# Side-chain swaps in a minibinder against a cyanobacterial metallopeptidase

The starting design was a 68-residue, four-helix minibinder that sat against loops of its target, a peptidase metallopeptidase domain-containing protein from Cyanobacteriota. All structures and binding effects described here were predicted computationally, and none was measured.

Target sequence: MADDGAAGPVGIAIEGIVDRRWARALDRFSGGDGVVHYWINRRGSGGAVPISRVEARFIRRVFSRVDQVTGLRLVEKRSRRASDIDVSNVVDLGGSTIGLARMRRGWFELFWEDRIGSGLSRGERRTITHEIGHAFGLDHPFGSGFNPLYDTSDTIMSYNTTRNSTFTASDVRALQFLWGA

Starting binder sequence: MRTPEEAFKLLYRYIKKLPEPRKERLRRSEDPDEFIEILREFYKEQGEELPEEVEEAVRRVYPQIVPR

Co-folded model of the target and the binder:
């Protein structure tokens, strides 16, 4: 009985933050062999903001964490060709949107809104981790990022922010549920 | 009258102050009356009365925040 008992004393029950549709899409896009390719838009092609060495290092660390805790192997590509997940920094996403995960016909596009140039604020780190979470099949707590019973200390997928900017224990358990340990 | 989003934000301000065991009781509550009583218990221990608007917010959005 894993699904009901997974709530534990801290965090969120994994069924509250899992989106199997997105996970199946990534599995299909990547060819179903447990190898997922990602691309970091370092030069800022397509009108994006160039991604600095500091920013790229953080992005790589997030993908490396997924590799470390799941059965997936994450491989960085030099170009967007054959990439399953593209990561770009942009000037403006419109309105109050500060991050975006978009499903395309054969890959995911992840964006975060630039706040402090080449450095990374805590908020930017949180946003980047959150959008990467979406690509691997995490979703907002029980259908709403604003669910008041949760914040980012429970799951990076909440919009109720704390100082945490990384995957929580519950996020890791959800990723393992989707992809194996 | 608050929107659901405004109710969520109001509730988060009050809920975030609870220690984890009490938050877990909220998550496992069976109805809005139980949820409200857990909040009242905590705030009474702090010497505070839970505002009526918080109770109204709970009643309005309970099904959306405590699934199953």
């Amino acid at each position: 009985m894993a699904d009901d008992g997974a709530a534990g004393p801290v965090g969120i029950a994994i069924e509250g933050i899992v989106d199997r549709r997105w996970a199946r899409a990534l599995d299909r896009f990547s060819g179903g062999d447990g190898v997922v390719h990602y691309w970091i838009n370092r030069r800022g092609s397509g009108g994006a903001v160039p991604i600095s060495r500091v920013e790229a290092r953080f992005i790589r660390r997030v993908f490396s964490r997924v590799d470390q805790v799941t059965g997936l192997r994450l491989v960085e590509k030099r170009s967007r060709r054959a990439s399953d997940i593209d990561v770009s920094n942009v000037v403006d996403l419109g309105g109050s949107t500060i991050g975006l995960a978009r499903m395309r016909r054969g890959w995911f596009e992840l964006f975060w809104e630039d706040r402090i140039g080449s450095g990374l604020s805590r908020g930017e780190r949180r946003t980047i981790t959150h959008e990467i979470g979406h690509a691997f099949g995490l979703d907002h707590p029980f259908g709403s990022g604003f669910n008041p019973l949760y914040d980012t200390s429970d799951t990076i997928m909440s919009y109720n922010t704390t100082r945490n900017s990384t995957f929580t224990a519950s996020d890791v358990r959800a990723l393992q549920f989707l992809w194996g340990a | 009258m608050r929107t659901p989003e405004e109710a969520f934000k109001l509730l988060y301000r009050y809920i975030k102050k609870l220690p984890e065991p009490r938050k877990e009781r909220l998550r496992r509550s069976e109805d809005p009356d139980e949820f409200i009583e857990i909040l009242r218990e905590f705030y009474k221990e702090q010497g505070e009365e839970l505002p009526e608007e918080v109770e109204e917010a709970v009643r309005r959005v309970y099904p959306q925040i405590v699934p199953r």

Binder helix 1 laid F8, K9, L11, Y12 and I15 along the target loop bearing F146, P148 and L149. Binder L26 and R27 in helix 2 and F35 in helix 3 converged on target L149, while binder I65 and P67 reached target N147 and F142, respectively. Each variant was made from and compared with the current lead, the best design up to that point.

## 1. Y12→L

Binder Y12 rested against target P148, D151 and N160 and hydrogen-bonded to D151. The binder with Y12→L was predicted to underperform the current lead and was set aside. Leucine still touched target P148 and N160 but lost D151, and binder K9 left target F146. The missing hydrogen bond, which a leucine side chain cannot make, was a likely cause.

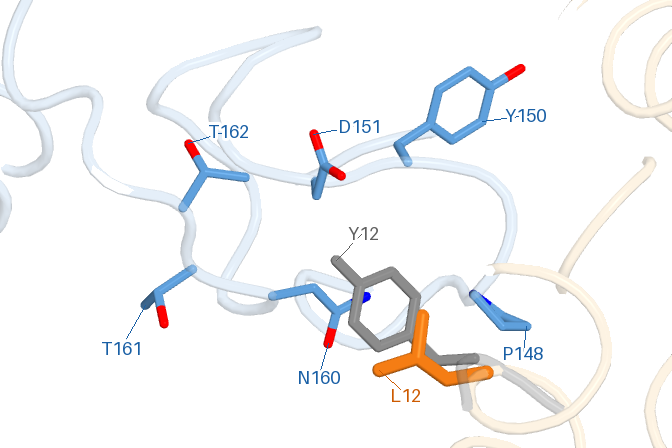
Y12→L near target P148, D151 and N160, with the old side chain gray, the new one orange and target residues blue. The close-ups each come from a single predicted structure, whose polar contacts are dashed; some don't hold up in repeat predictions, and the text doesn't count them.

## 2. R68→Q

Binder R68, the last residue, had no stable contact with the target. With R68→Q, predicted engagement was essentially preserved, and the lead stayed unchanged. Glutamine found no partner either, which probably explained why removing the charge mattered so little.

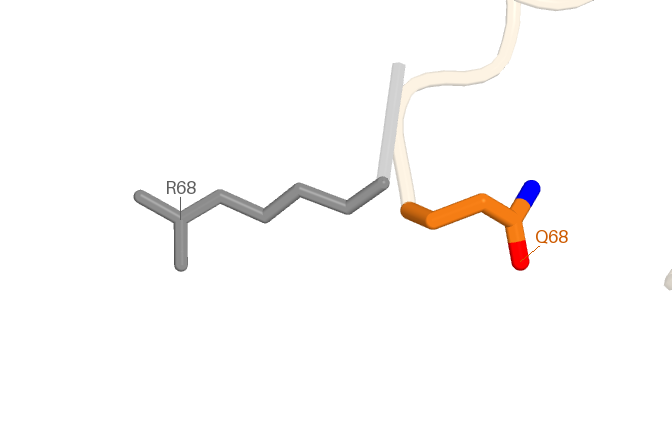
R68→Q, with no target residue near enough to be drawn.

## 3. F8→W, Y12→W and F35→Y

Three binder aromatics were enlarged: F8, which lay on target F146 and P148; Y12, the partner of target D151; and F35, which touched target L149. Computed affinity was far lower than the current lead's, and the variant was dropped. It could not be placed reliably on the target. Crowding was plausible, although no single swap could be blamed.

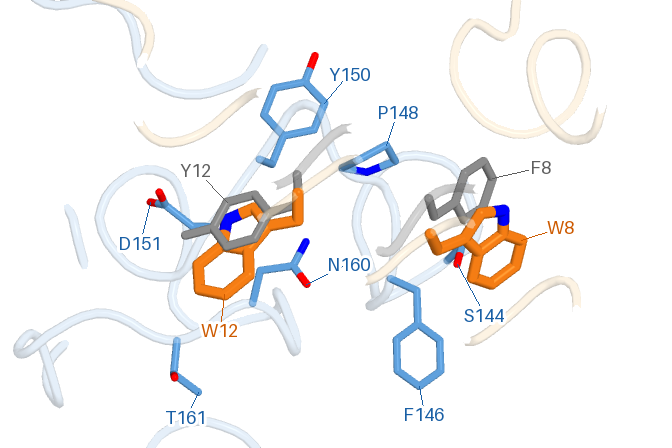
Y12→W and F8→W beside target F146, P148, D151 and N160.

## 4. E20→M, R27→F and I65→A

Binder E20 lay near the like-charged target D154. Binder R27 formed a salt bridge with that aspartate and a hydrogen bond to the target L149 backbone, while binder I65 contacted target N147 and P148. Incorporating the swaps greatly reduced predicted affinity, so none was kept. No dependable pose emerged. Losing arginine's polar bonds and isoleucine's bulk may have outweighed any relief of charge repulsion.

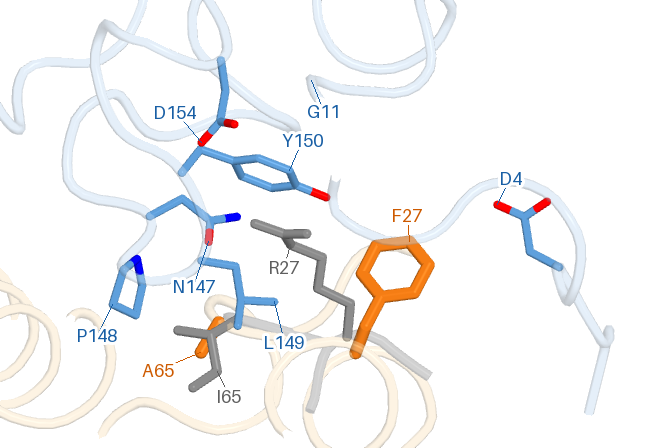
R27→F and I65→A with target N147, P148, L149, Y150 and D154.

## 5. F8→I, L26→V and R27→D

Binder F8 covered target F146 and P148, binder L26 touched target L149, and binder R27 paired with target D154. The variant was predicted to bind far more loosely than the current lead and was discarded. Its position remained uncertain. Aspartate at binder position 27 could have repelled target D154, and the smaller, branched replacements may have left gaps.

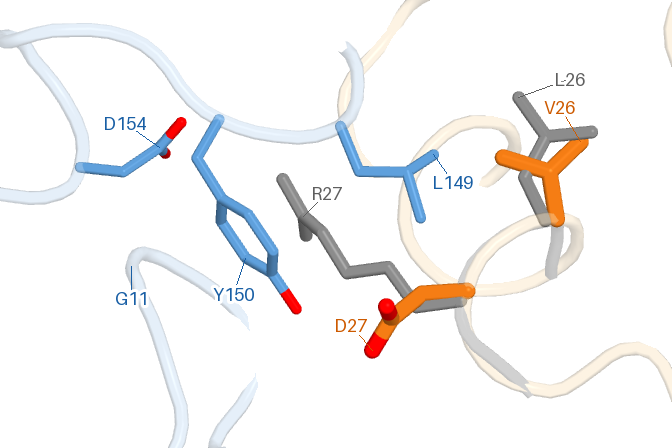
R27→D and L26→V, laid onto the earlier design's pose, near target L149, Y150 and D154.

## 6. E5→F, K23→H and R28→Y

Binder E5 grazed target F146, binder K23 grazed target D151, and binder R28 had no consistent partner. The binder with these swaps fell short of the current lead in predicted binding and was not retained. Its F5 settled on target F146, while its H23 and Y28 brushed target L149 and A13, respectively. Binder R27 gained a hydrogen bond to the target G11 backbone, and binder K9 lost target F146. These mixed changes did not clearly explain the decline.

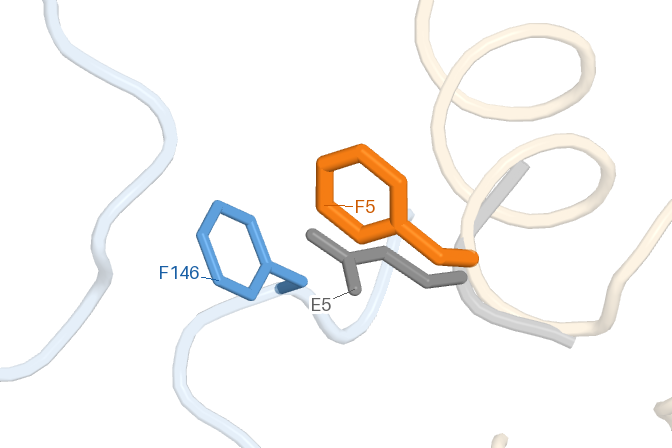
E5→F beside target F146.

## 7. A7→N, E24→N and I65→M

Binder A7 and E24 made no lasting target contact, whereas I65, in helix 4, touched target N147 and P148 and hydrogen-bonded to N147 through its own backbone. When the binder took on these swaps, modelled engagement was enhanced, and the variant became the current lead. Binder M65 kept the backbone bond and the packing against target P148, and neither new asparagine engaged the target. Flexible methionine may have fitted more comfortably, but its contribution was not isolated.

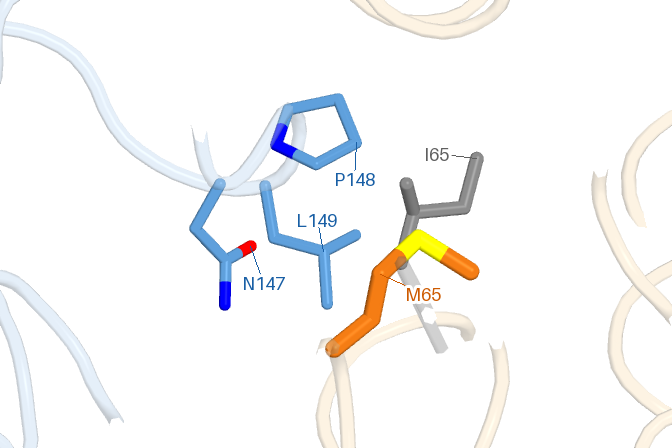
I65→M beside target N147, P148 and L149.

## 8. F8→M

In the current lead, binder F8 lay against target S144, F146 and P148. Predicted affinity was higher with F8→M, and the swap was carried forward. Methionine touched the same residues, suggesting a better fit with existing partners. Its flexible, unbranched chain could probably follow the loop more closely than a rigid ring while remaining hydrophobic.

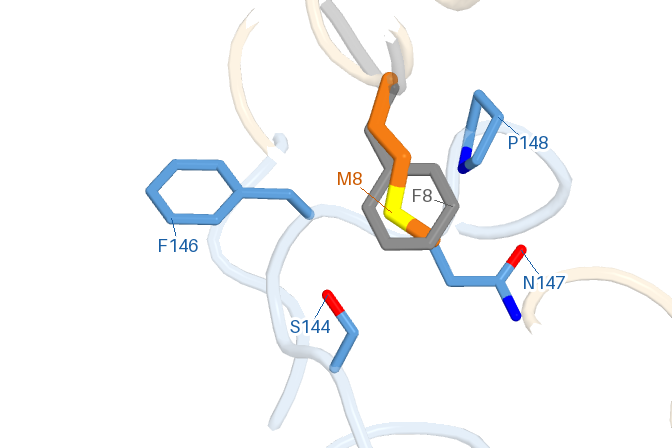
F8→M against target S144, F146, N147 and P148.

## 9. L26→Y, Q64→N and V66→M

Binder L26 pressed against target L149, which binder V66 only skimmed, and binder Q64 lightly touched target F142 and N147. Incorporating the swaps sharply reduced computed affinity, leaving the lead in place. The new residues kept the same partners, but target L149 lost binder I15 and gained binder M65. The bulkier tyrosine may have disturbed the packing around that leucine.

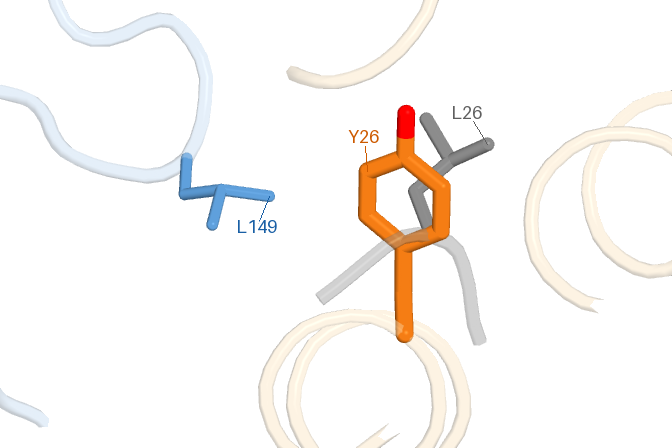
L26→Y next to target L149.

## 10. P21→E, D31→S and P63→D

Binder P21 in helix 2, D31 in a loop and P63 in helix 4 all lacked stable target contacts. The variant was predicted to bind more tightly than the current lead and replaced it. The new residues also stayed clear of the target, so contacts offered no explanation. Because proline lacks a backbone amide hydrogen, replacing it may have steadied the helices.

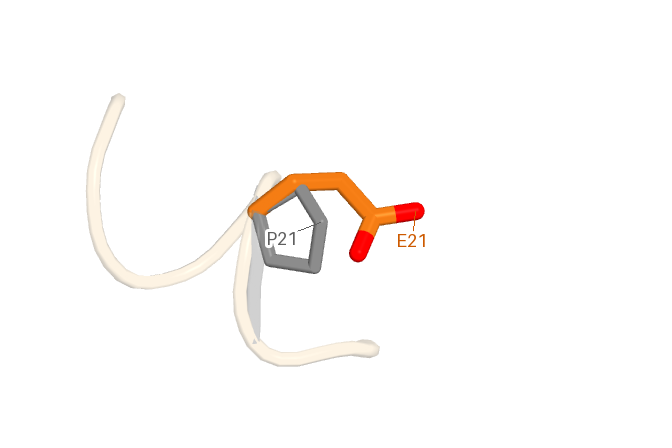
P21→E, with the old binder laid onto the new pose and no target residue close enough to draw.

## 11. Y12→F, E20→M and V66→A

Binder Y12 hydrogen-bonded to target D151, binder E20 sat near target D154, and binder V66 brushed target L149. The binder with these swaps was expected to trail the current lead by a wide margin and was dropped. No reliable pose was obtained. Phenylalanine lacks tyrosine's hydroxyl, making loss of that hydrogen bond a plausible contributor.

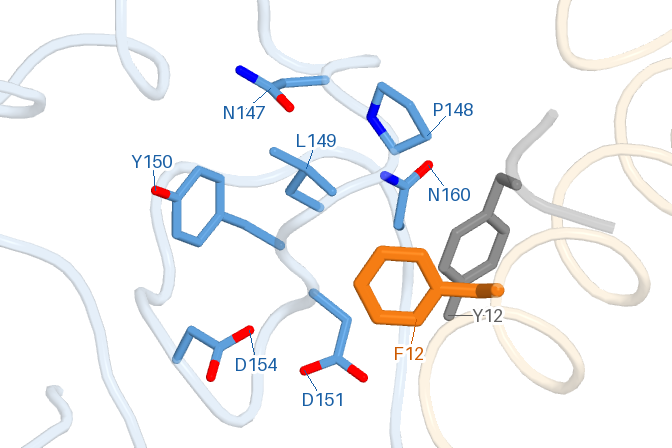
Y12→F near target P148, D151 and N160.

## 12. M8→F, Y12→F and R27→M

Binder M8 contacted target S144, F146 and P148, while binder Y12 and R27 held target D151 and D154, respectively. With these swaps, predicted engagement was severely impaired, and the lead stood. Binder F8 kept methionine's partners, and F12 and M27 retained some packing, but both bonds to the target aspartates vanished. Binder I15 also left target L149, and binder E20 no longer neighboured target D154. The polar losses probably compounded the cost of reversing F8→M.

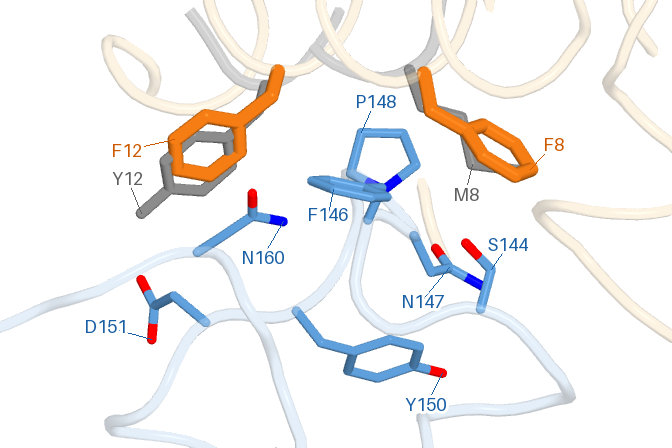
M8→F and Y12→F with target S144, F146, P148, D151 and N160.

## 13. E5→V, L11→V and F35→Y

In the current lead, binder E5, L11 and F35 rested on target F146, P148 and L149, respectively. The variant's computed affinity was much lower, and it was not kept. Each replacement retained its partner, yet the pose shifted. A shorter side chain at binder position 11 or an added hydroxyl at 35 may have altered how the helices received the loop.

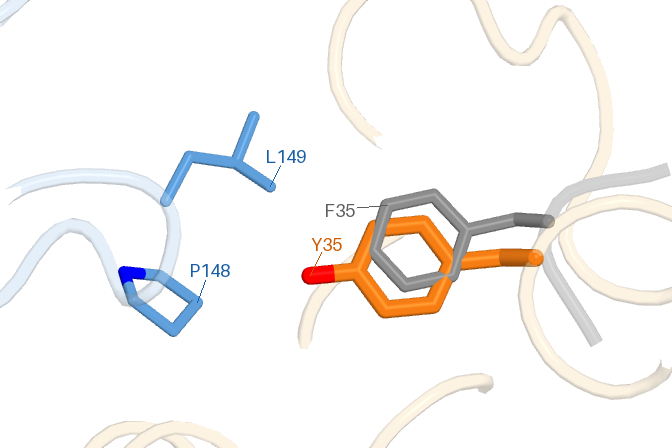
F35→Y beside target P148 and L149.

## 14. R27→V

Binder R27 lay along target L149 and Y150, hydrogen-bonded to the L149 backbone and formed a salt bridge with target D154. Incorporating R27→V reduced predicted affinity, so arginine stayed. Valine kept only the packing against target L149. Short and nonpolar, it could replace neither arginine's reach nor its polar bonds, which probably accounted for the loss.

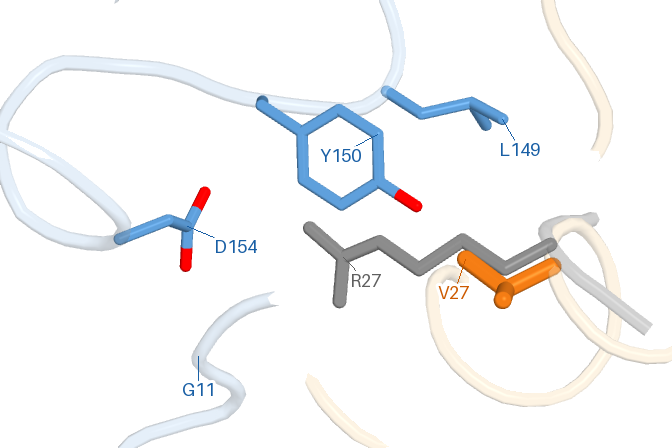
R27→V near target G11, L149, Y150 and D154.

## 15. E5→H, E20→D and L26→E

Binder E5 touched target F146, binder E20 lay near target D154, and binder L26 met target L149. Binding was predicted to be far looser than for the current lead, and the variant was discarded. It adopted a different pose, in which binder E26 formed a salt bridge with target R102 and a backbone-to-backbone hydrogen bond with target A101. Binder H5 grazed target A13 and E15, and binder D20 had no steady partner. The cost of burying a charge beside target L149 may have disfavored the original site.

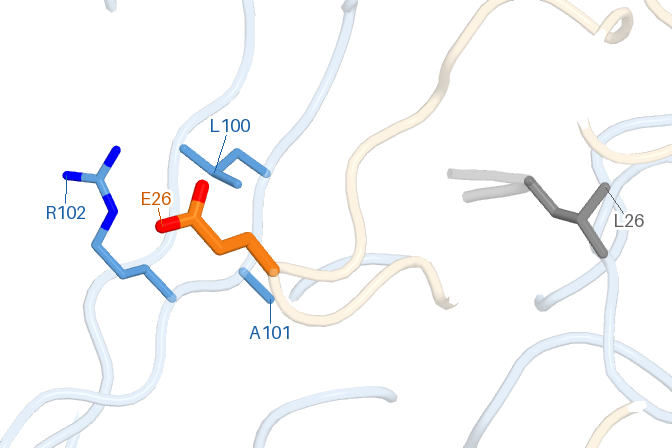
L26→E, with the old binder laid onto the new pose, near target L100, A101 and R102.

## 16. R27→Y

This swap placed an aromatic ring where binder R27 contacted target L149, Y150 and D154. The binder with R27→Y was predicted to underperform the current lead greatly and was set aside. It could not be positioned with confidence. Like valine, tyrosine lacks a positive charge, and its rigid bulk may have added a steric penalty.

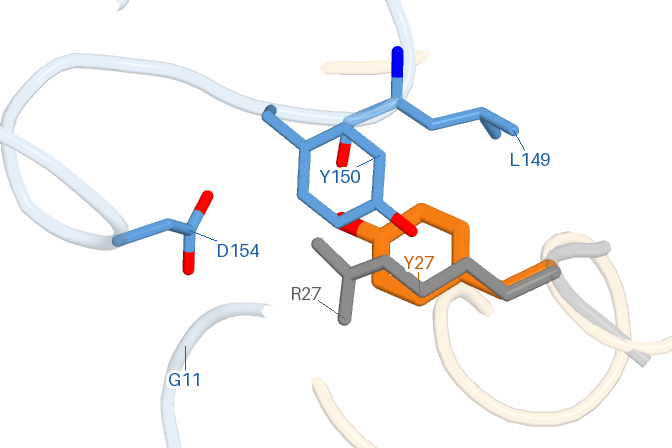
R27→Y, laid onto the earlier design's pose, near target G11, L149, Y150 and D154.

## 17. E5→R, L11→A and R28→Y

Binder E5 and L11 touched target F146 and P148, respectively, and in the current lead binder R28 formed a salt bridge with target D3. With these swaps, modelled engagement was strongly impaired, and none was adopted. Binder R5 and A11 kept their predecessors' partners, while binder Y28 lay against target A7. The lost salt bridge and thinner packing over target P148 were both plausible causes.

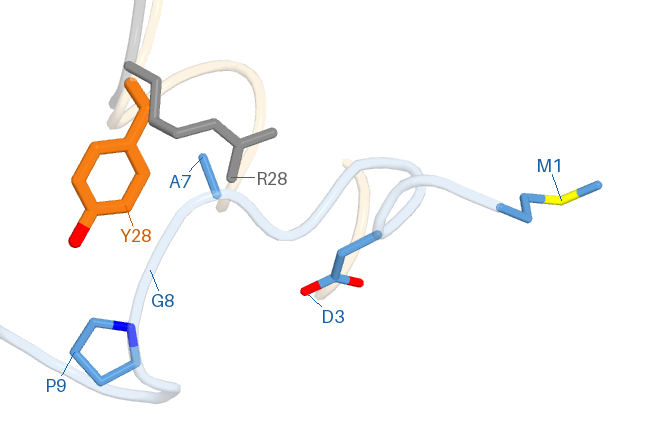
R28→Y near target D3, A7, G8 and P9.

## The final design and what the target favors

The best design overall was variant 10, which carried A7→N, F8→M, P21→E, E24→N, D31→S, P63→D and I65→M. It was predicted to bind far better than the starting design, with a confidently modelled interface.

Final binder sequence: MRTPEENMKLLYRYIKKLPEERKNRLRRSESPDEFIEILREFYKEQGEELPEEVEEAVRRVYDQMVPR

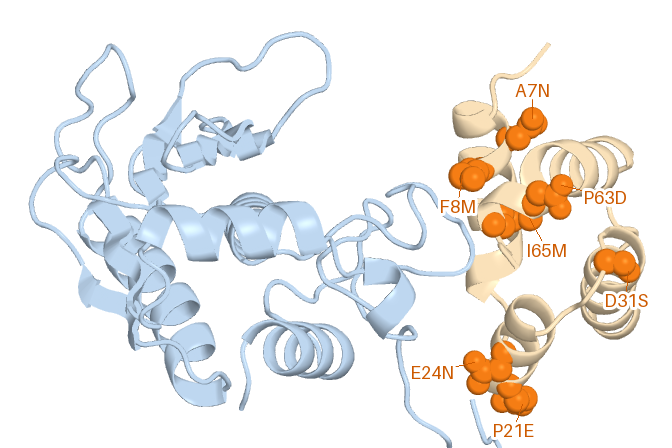
The final complex, with the target pale blue, the binder pale orange and side chains that differ from the start as orange spheres.

The predictions favored a close hydrophobic fit around target F146, P148 and L149, supplied by binder M8, L11, I15, L26, F35 and M65, with E5, K9 and P67 adding contacts alongside. Methionine over phenylalanine at binder position 8 was the only gain traced to a single swap. M65 and the proline replacements were favored only as parts of groups.

Around that core, the predictions favored polar partners for the target's aspartates: binder Y12 to donate a hydrogen bond to target D151, and binder R27 to reach both target D154 and the L149 backbone. Binder R28 paired with target D3, and the backbone of binder position 65 bonded to target N147, although neither interaction was tested alone.

The predictions argued most directly against leucine at binder position 12 and valine or tyrosine at 27. With less certainty, since the swaps came in groups, they also argued against enlarging the binder's interface aromatics, shortening L11, or placing bulk or charge at position 26.